The target is 6-carboxy-5,6,7,8-tetrahydropterin synthase from Planctomycetota.

Target sequence: MRPMYTVCVEARFSATHRVRLPGGELEPLHGHDWRVRAWFSRPELDDFGMVVDFECARAVLEGIARGWHHRNLNEERLFDDVEPTAERVARVVFEMLVSNGLDGVRRVEITEAPGCVAAYER

Starting nanobody, numbered sequentially rather than by an antibody scheme: QVQLVESGGGLVQAEGSLRLSCLVSGDVINVIFMGWYRQAPGKQREFVARIYASDDTEYADSVRGRFTISKDNSKKTLYLQMGSLQPEDTAVYYCRLLTDDEYWGQGTQVTVSS

Predicted complex (target, then binder):
């Protein structure tokens, strides 16, 4: 395995959600200050010595986050009628980053609350 | 304005093959996945296959190994290659695009005769 260069960009949003708890109950709607981190990796830097342009990557991630700011995630169609767990938010952000041309993304982390991190990685 | 248009349906004999296409028109951002769903008469619409922006694919168990989903981003087209078709595959097939919103095509009929 060869060394990789890795960078990260971060965005935040405030949103509500509810999910089904162990035991089957649907919890009350509640809010979090969500943190999203996207990790990019390359084995070789580009012609500008970068993994990805930080400003470009951050702008795309912030655009996604802005779309959810002050929203109820359960009302968003993008969760395909399933509860928006942090794990599912991570996958959705990952796919959106790829579709915006940021296909160097390797991992998306979602912090739902301090110490509570879910991720989707490949 | 985003629109999805399916084509490629028709009548085919069992064990035959068809290729469905779905053309996406309009400006689309923040794509999560594109997929195929089907609905046989008297049944609920069911998932067939999806392909994520990352090219990851998922298939219903009933079609795994027989159907192949693919996309061509330059042509804005989603494909479903259907092989080893059986009468149970008879249905209207719908294209779906999931972004911040959800879009469906009008459907294309696939009929597999014995």
């Amino acid at each position: 395995m060869r060394p990789m260069y890795t960078v990260c960009v971060e965005a935040r949003f405030s949103a509500t959600h509810r999910v089904r708890l162990p035991g089957g109950e649907l919890e009350p709607l509640h809010g979090h200050d969500w943190r999203v981190r996207a990790w990019f990796s390359r084995p070789e830097l580009d012609d500008f010595g970068m993994v990805v342009d930080f400003e470009c990557a951050r702008a795309v991630l912030e655009g996604i986050a802005r779309g959810w700011h002050h929203r109820n995630l359960n009302e968003e169609r993008l969760f395909d009628d399933v509860e928006p767990t942090a794990e599912r938010v991570a996958r959705v952000v990952f796919e959106m980053l790829v579709s915006n041309g940021l296909d160097g993304v390797r991992r998306v982390e979602i912090t739902e609350a301090p110490g509570c991190v879910a991720a989707y990685e490949r | 304005q985003v629109q999805l248009v399916e084509s490629g349906g028709g009548l085919v004999q069992a064990e035959g093959s068809l290729r469905l296409s779905c053309l996406v028109s309009g400006d689309v951002i923040n794509v999560i996945f594109m997929g195929w769903y089907r609905q046989a008469p008297g049944k609920q619409r069911e998932f067939v296959a999806r392909i994520y922006a990352s090219d990851d694919t998922e298939y219903a168990d009933s079609v795994r190994g027989r159907f192949t989903i693919s996309k061509d981003n330059s042509k804005k087209t989603l494909y479903l290659q259907m092989g080893s078709l059986q009468p149970e595959d008879t249905a209207v097939y719908y294209c779906r695009l999931l972004t911040d919103d959800e879009y469906w095509g009008q459907g294309t009929q696939v009929t597999v005769s014995s």

All structures and binding effects described here are computed predictions, not measurements.

## Variant 1: Leu98Thr

With Leu98Thr in the binder's CDR3, predicted affinity was essentially unchanged, so the starting design remained the template. Leucine had rested against target Leu78, which the smaller threonine only grazed.

The pose also shifted. Binder Tyr37 and Arg50 engaged target Asp81, while binder Asn30 and Val31 lost contacts with target Met96, Ser99 and Asn100. These gains and losses may have balanced out.

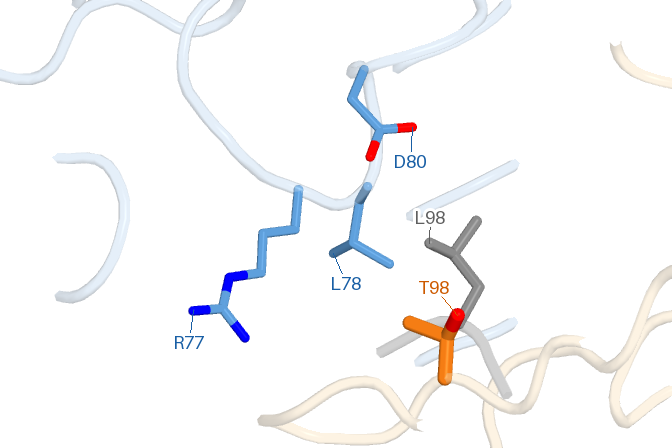
Leu98Thr, with the old side chain in gray, the new one in orange, and target Arg77, Leu78 and Asp80 in blue. These views use one predicted model apiece and draw its polar contacts as dashes; the text counts only contacts that most of the models share.

## Variant 2: Ser54Asp

Predicted affinity fell sharply with Ser54Asp in CDR2. The serine had hydrogen-bonded to Glu95 on a target helix. Aspartate formed a salt bridge with target Arg122, but also placed a negative charge beside Glu95. Trading hydrogen bonds for repulsion probably cost more than the new bridge returned.

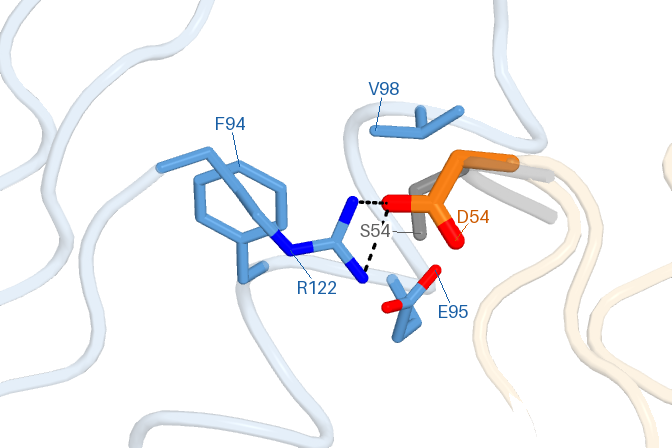
Ser54Asp with target Phe94, Glu95, Val98 and Arg122.

## Variant 3: Val31Leu

The CDR1 substitution Val31Leu ranked worse than the template. Valine had made a backbone hydrogen bond to target Ser99, whereas leucine only brushed that residue in a shifted pose. The same bond disappeared without penalty in variant 1, so its loss alone does not explain the result.

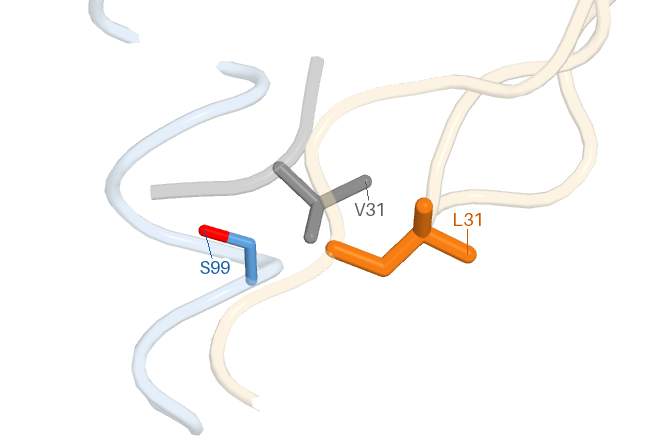
Val31Leu beside target Ser99.

## Variant 4: Val31Asn, Ile32Leu, Thr99Met, Asp101Glu

Combining Val31Asn and Ile32Leu in CDR1 with Thr99Met and Asp101Glu in CDR3 greatly decreased predicted affinity. Binder Ile32 had nestled among target Leu78, Val92, Glu95 and Met96, a largely hydrophobic patch. In the shifted pose, leucine found no lasting contact, and binder Asn31 lacked valine's backbone hydrogen bond.

Binder Met99 did settle against target Met96 and Ser99, while position 101 stayed peripheral. Vacating the patch is a plausible cause, but the substitutions cannot be judged separately.

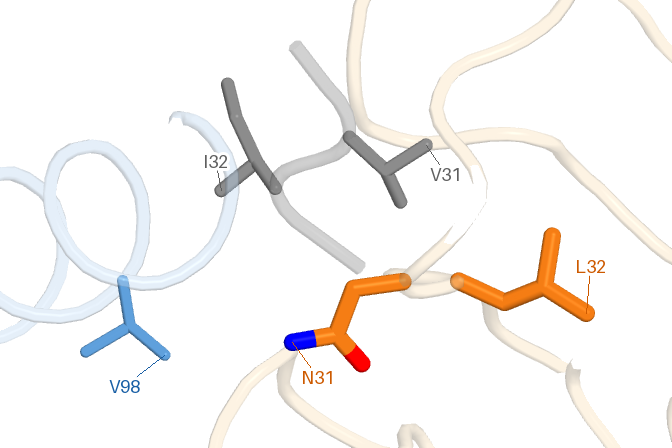
Ile32Leu and Val31Asn with target Val98, the old binder superimposed on the new pose.

## Variant 5: Asn30Trp

Asn30Trp, in CDR1, underperformed by a wide margin in silico. Asparagine had touched target Met96 and hydrogen-bonded to target Asn100. Tryptophan lay against target Ser99 and Asn100 instead, and the pose moved, costing binder Ile32 and Ala53 their contacts with target Glu95. Accommodating the bulky ring may have disturbed the fit along the helix.

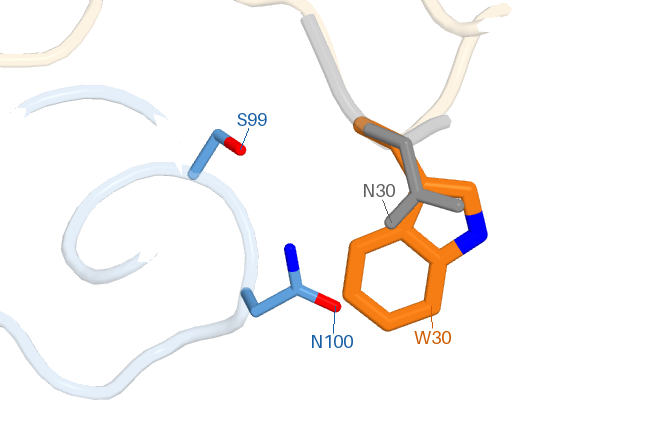
Asn30Trp with target Ser99 and Asn100, the old binder superimposed on the new pose.

## Variant 6: Val31Gln

Val31Gln produced a large fall in predicted affinity. Locally it looked attractive, since glutamine packed against target Ser99 and added backbone hydrogen bonding there. However, the binder shifted and its Ile32 lost contact with target Glu95, as happened with Val31Leu. Compact, beta-branched valine may support the shape of CDR1 better than longer side chains do.

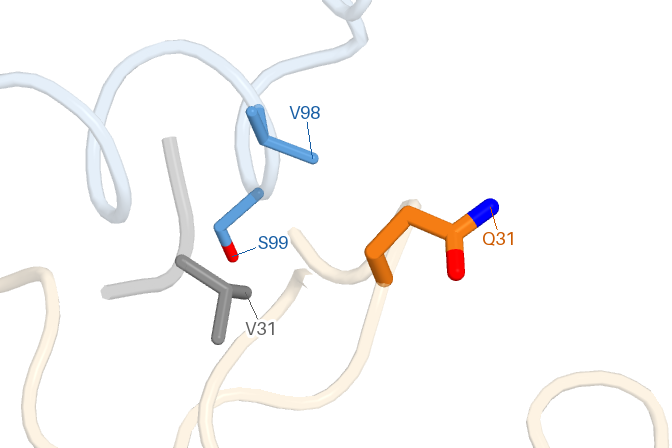
Val31Gln with target Val98 and Ser99, the old binder superimposed on the new pose.

## Variant 7: Arg96Asn

The variant carrying Arg96Asn in CDR3 ranked far worse. Arginine had formed a salt bridge with Asp80 in a target loop. The shorter, neutral asparagine hydrogen-bonded to target Arg77 instead, in a shifted pose. This suggests that the acidic part of the loop favors a long, positively charged partner.

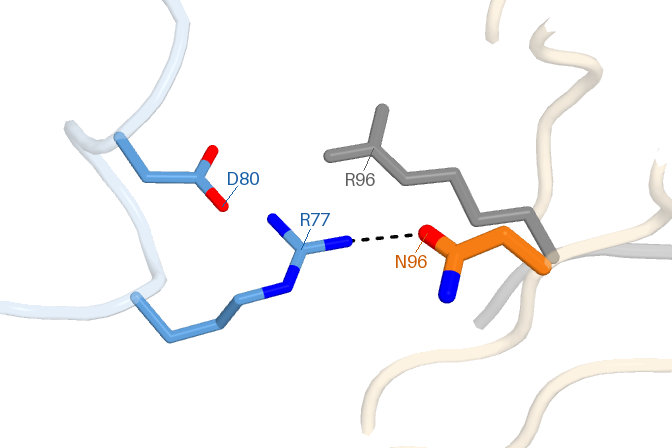
Arg96Asn with target Arg77 and Asp80.

## Variant 8: Glu102Leu

With Glu102Leu in CDR3, predicted affinity decreased steeply. Glutamate had lain against target Arg77 and formed a salt bridge with it. Leucine made only glancing contact with target Arg77 and Asp80. A hydrocarbon side chain cannot complement arginine's charge, which probably accounts for the decrease.

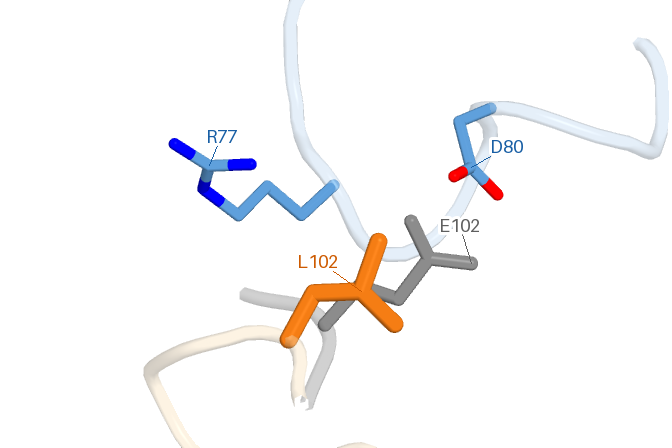
Glu102Leu with target Arg77 and Asp80.

## Variant 9: Ile32Met, Phe33Ser, Tyr52Lys, Leu98Met

Together, Ile32Met, Phe33Ser, Tyr52Lys and Leu98Met, spread over all three CDRs, ranked far worse. No reliable pose emerged, so the new contacts are unknown. In the template, Ile32 and Leu98 had covered hydrophobic target residues, Phe33 had skimmed target Asp80, and Tyr52 had leaned on target Arg91 and Glu95. Changing so much packing at once may have undermined the fit.

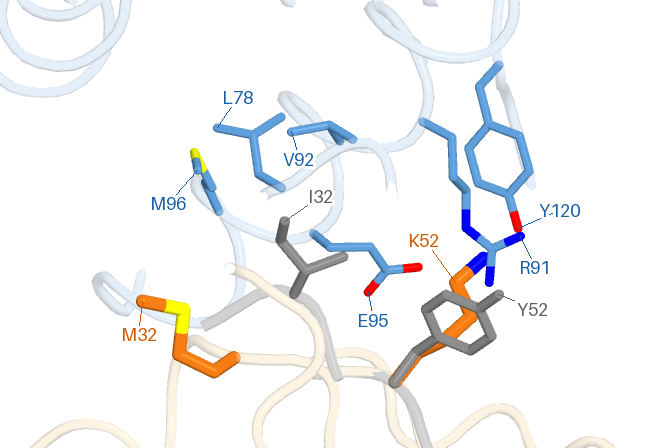
Ile32Met and Tyr52Lys overlaid on the template's pose, with target Leu78, Arg91, Val92, Glu95, Met96 and Tyr120.

## Variant 10: Phe33Tyr, Asp56Thr, Arg96Ile, Leu98Gly

Predicted affinity fell heavily when Phe33Tyr, Asp56Thr, Arg96Ile and Leu98Gly were combined. This variant could not be placed on the target with confidence either. It removed the charges that had paired binder Asp56 with target Arg91 and binder Arg96 with target Asp80, along with the leucine against target Leu78. Any of these losses could have contributed.

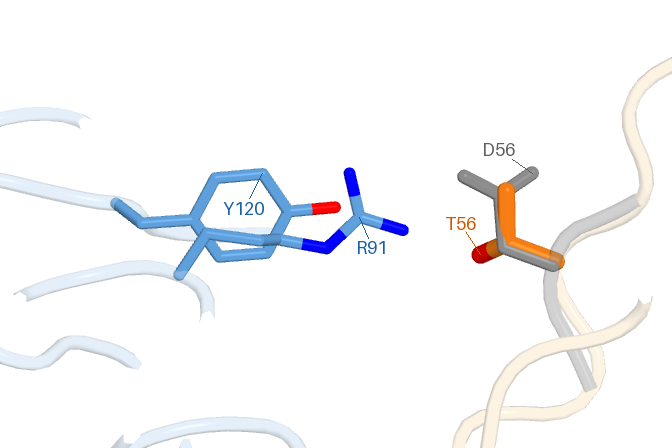
Asp56Thr overlaid on the template's pose, with target Arg91 and Tyr120.

## Variant 11: Ala53Leu, Asp56Glu, Leu98Pro, Thr99Lys

Ala53Leu and Asp56Glu in CDR2, joined by Leu98Pro and Thr99Lys in CDR3, strongly underperformed in silico. Binder Ala53 had fitted against target Glu95, Val98 and Ser99, but leucine held no stable contact.

The nanobody adopted a different pose, with its Glu56 bridging to target Arg66 rather than Arg91, its Pro98 against target Val60 and Asn100, and its Lys99 scarcely engaged. Extra bulk at position 53 or proline's backbone constraint may have disfavored the original arrangement.

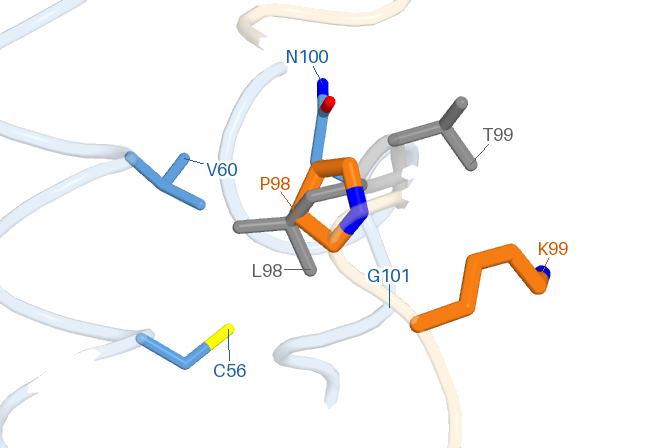
Leu98Pro and Thr99Lys with target Cys56, Val60, Asn100 and Gly101, the old binder superimposed on the new pose.

## Variant 12: Thr99Ile

Thr99Ile in CDR3 ranked far worse than the template, which was still the starting design. Threonine had only grazed target Leu78 and Met96, and isoleucine had no persistent contact in the shifted pose. The contacts do not explain so large a penalty.

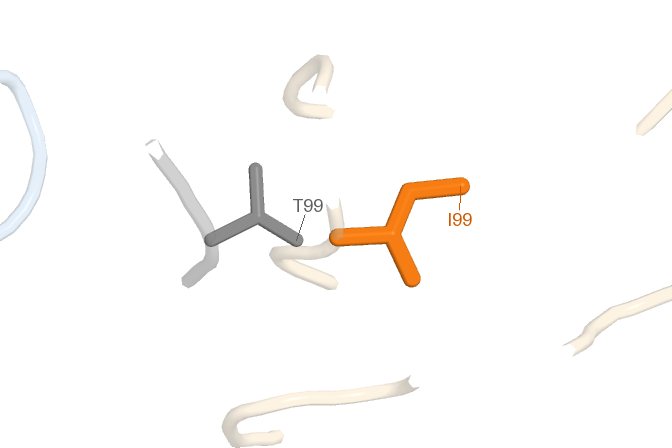
Thr99Ile, with no target residue near enough to be drawn.

## Variant 13: Glu102Asp

Predicted affinity rose with Glu102Asp, and this variant became the template. Aspartate kept the negative charge and the packing against target Arg77, although it lacked glutamate's salt bridge and sat near the like-charged target Asp80.

Binder framework residues Tyr37 and Phe47 gained contacts with target Asp81 as CDR1 gave up some on the helix. Similar exchanges had accompanied poorer variants, so the reason for the rise is unclear. Set beside Glu102Leu, the result suggests that this position prefers an acid.

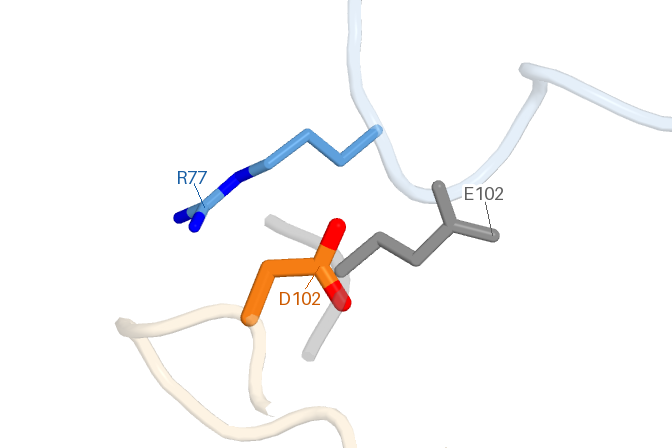
Glu102Asp beside target Arg77.

## Variant 14: Tyr52Ser, Ala53Gly, Leu98Ile, Asp100Tyr

Adding Tyr52Ser, Ala53Gly, Leu98Ile and Asp100Tyr to the new template sharply decreased predicted affinity. In CDR2, Ser52 hydrogen-bonded to target Glu95 but lost the ring's contact with target Arg91, while Gly53 gave up alanine's packing against target Val98 and Ser99.

In CDR3, Ile98 still met target Leu78, and Tyr100 kept a backbone hydrogen bond to target Arg77 while adding a hydrogen bond to target Asn100. Thinner CDR2 packing is a likely contributor, though it was not tested alone.

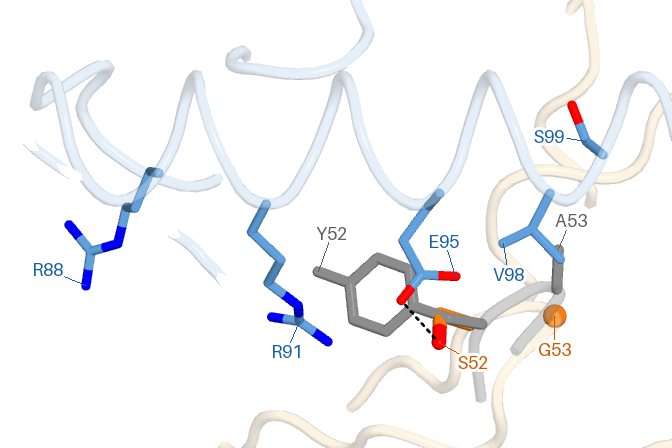
Tyr52Ser and Ala53Gly with target Arg88, Arg91, Glu95, Val98 and Ser99.

## Variant 15: Tyr52Trp, Leu98Ala, Asp100Asn, Asp101Arg

The combination of Tyr52Trp, Leu98Ala, Asp100Asn and Asp101Arg outperformed the template in silico, and all four were carried forward alongside Glu102Asp. Like tyrosine, tryptophan lay against target Arg91 and Glu95, and its broader ring may cover their long side chains better.

In CDR3, Ala98 retained only light contact with target Arg77 and Leu78, Asn100 preserved the backbone hydrogen bond to target Arg77, and Arg101 remained marginal. Binder Arg96 gained a hydrogen bond to the backbone of target Arg77. Binder Asp56 no longer sat close to target Glu95, although like-charge pairs appeared elsewhere. No single substitution can take the credit.

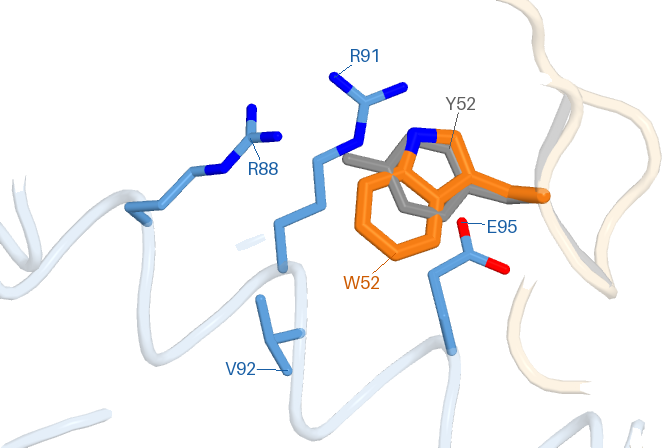
Tyr52Trp with target Arg88, Arg91, Val92 and Glu95.

## Variant 16: Ala98Pro

Ala98Pro ranked far worse than the updated template. Both residues only skimmed target Arg77 and Leu78, so local contacts offer little explanation. Proline restricts the backbone and lacks an amide hydrogen, which may have strained CDR3. Farther away, binder Phe47 lost its packing against target Asp81, as did binder Asn30 against target Asn100.

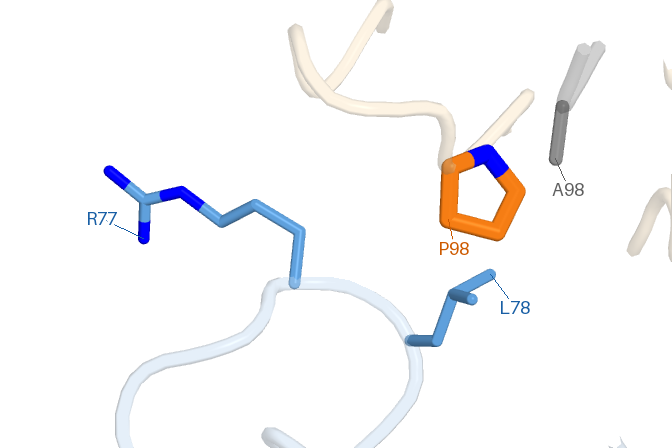
Ala98Pro with target Arg77 and Leu78.

## Variant 17: Ile32Val

A large decrease in predicted affinity followed Ile32Val in CDR1. Valine kept isoleucine's contacts with target Leu78, Glu95 and Met96 and even reached Val92, but binder Tyr37 and Phe47 stopped packing against target Asp81. One possibility is that the shorter side chain drew CDR1 toward the helix at the expense of the framework's fit.

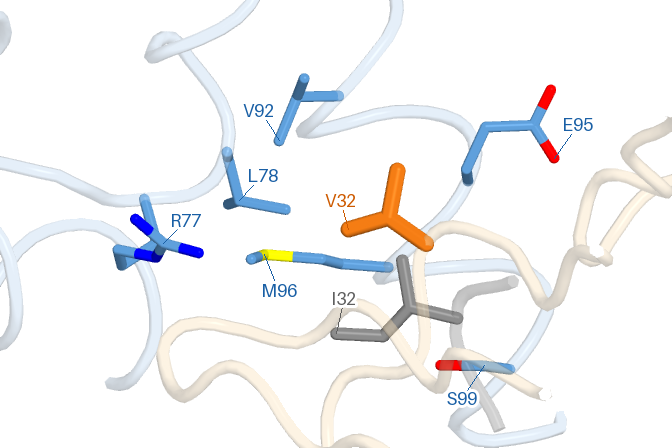
Ile32Val with target Arg77, Leu78, Val92, Glu95, Met96 and Ser99.

## Variant 18: Arg50Tyr

Arg50Tyr, in CDR2, substantially underperformed in silico. Arginine had formed a salt bridge with target Asp81 despite lying near target Arg88. Tyrosine found no steady partner, the pose shifted, and binder Tyr37 also lost its hold on Asp81. The bridge was apparently worth more than relief from the neighboring positive charge.

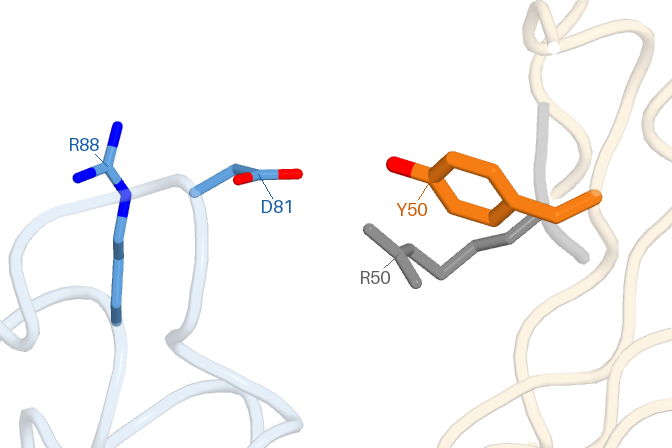
Arg50Tyr with target Asp81 and Arg88.

## The resulting design

Variant 15 was the best overall, carrying Tyr52Trp, Leu98Ala, Asp100Asn, Asp101Arg and Glu102Asp. It ranked far better than the starting nanobody, and its interface was predicted with confidence.

Final sequence: QVQLVESGGGLVQAEGSLRLSCLVSGDVINVIFMGWYRQAPGKQREFVARIWASDDTEYADSVRGRFTISKDNSKKTLYLQMGSLQPEDTAVYYCRLATNRDYWGQGTQVTVSS

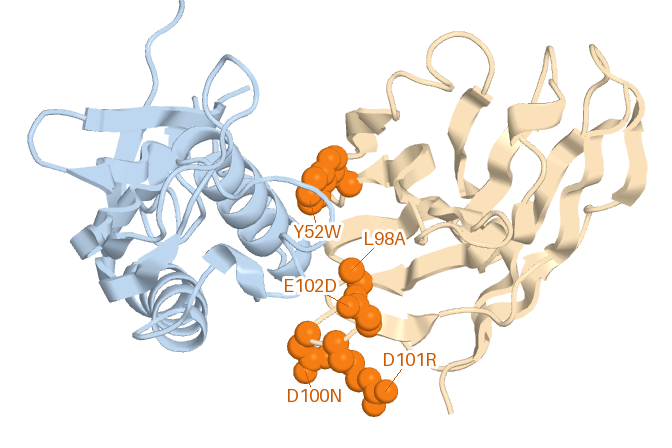
The final complex, with the target in pale blue, the binder in pale orange, and side chains that differ from the start as orange spheres.

## What this target wants from a binder

Along the target helix, the predictions favor closely fitted packing. That means binder Ile32 on the patch around target Leu78 and Met96, a large aromatic at position 52 across target Arg91 and Glu95, and probably a small alanine at 53. Neutral Ser54 suits hydrogen bonding to target Glu95, and CDR1 fared best with Asn30 and Val31 left alone.

Around that packing, they favor complementary charges. Binder Arg50 and Arg96 meet the target's Asp80 and Asp81 loop, supported by framework Tyr37 and Phe47. Binder Asp56 and Glu58 pair with target Arg91, with Glu58 also reaching target Arg88. An acid at position 102, preferably aspartate, faces target Arg77, which also takes backbone hydrogen bonds from binder Thr99 and Asn100.

The predictions argue against an acid at binder position 54, removing the charges at 50, 96 or 102, enlarging 30 or 31, shortening 32, or placing isoleucine at 99. Position 98 accepted threonine and, in combination, alanine, but proline there was strongly disfavored.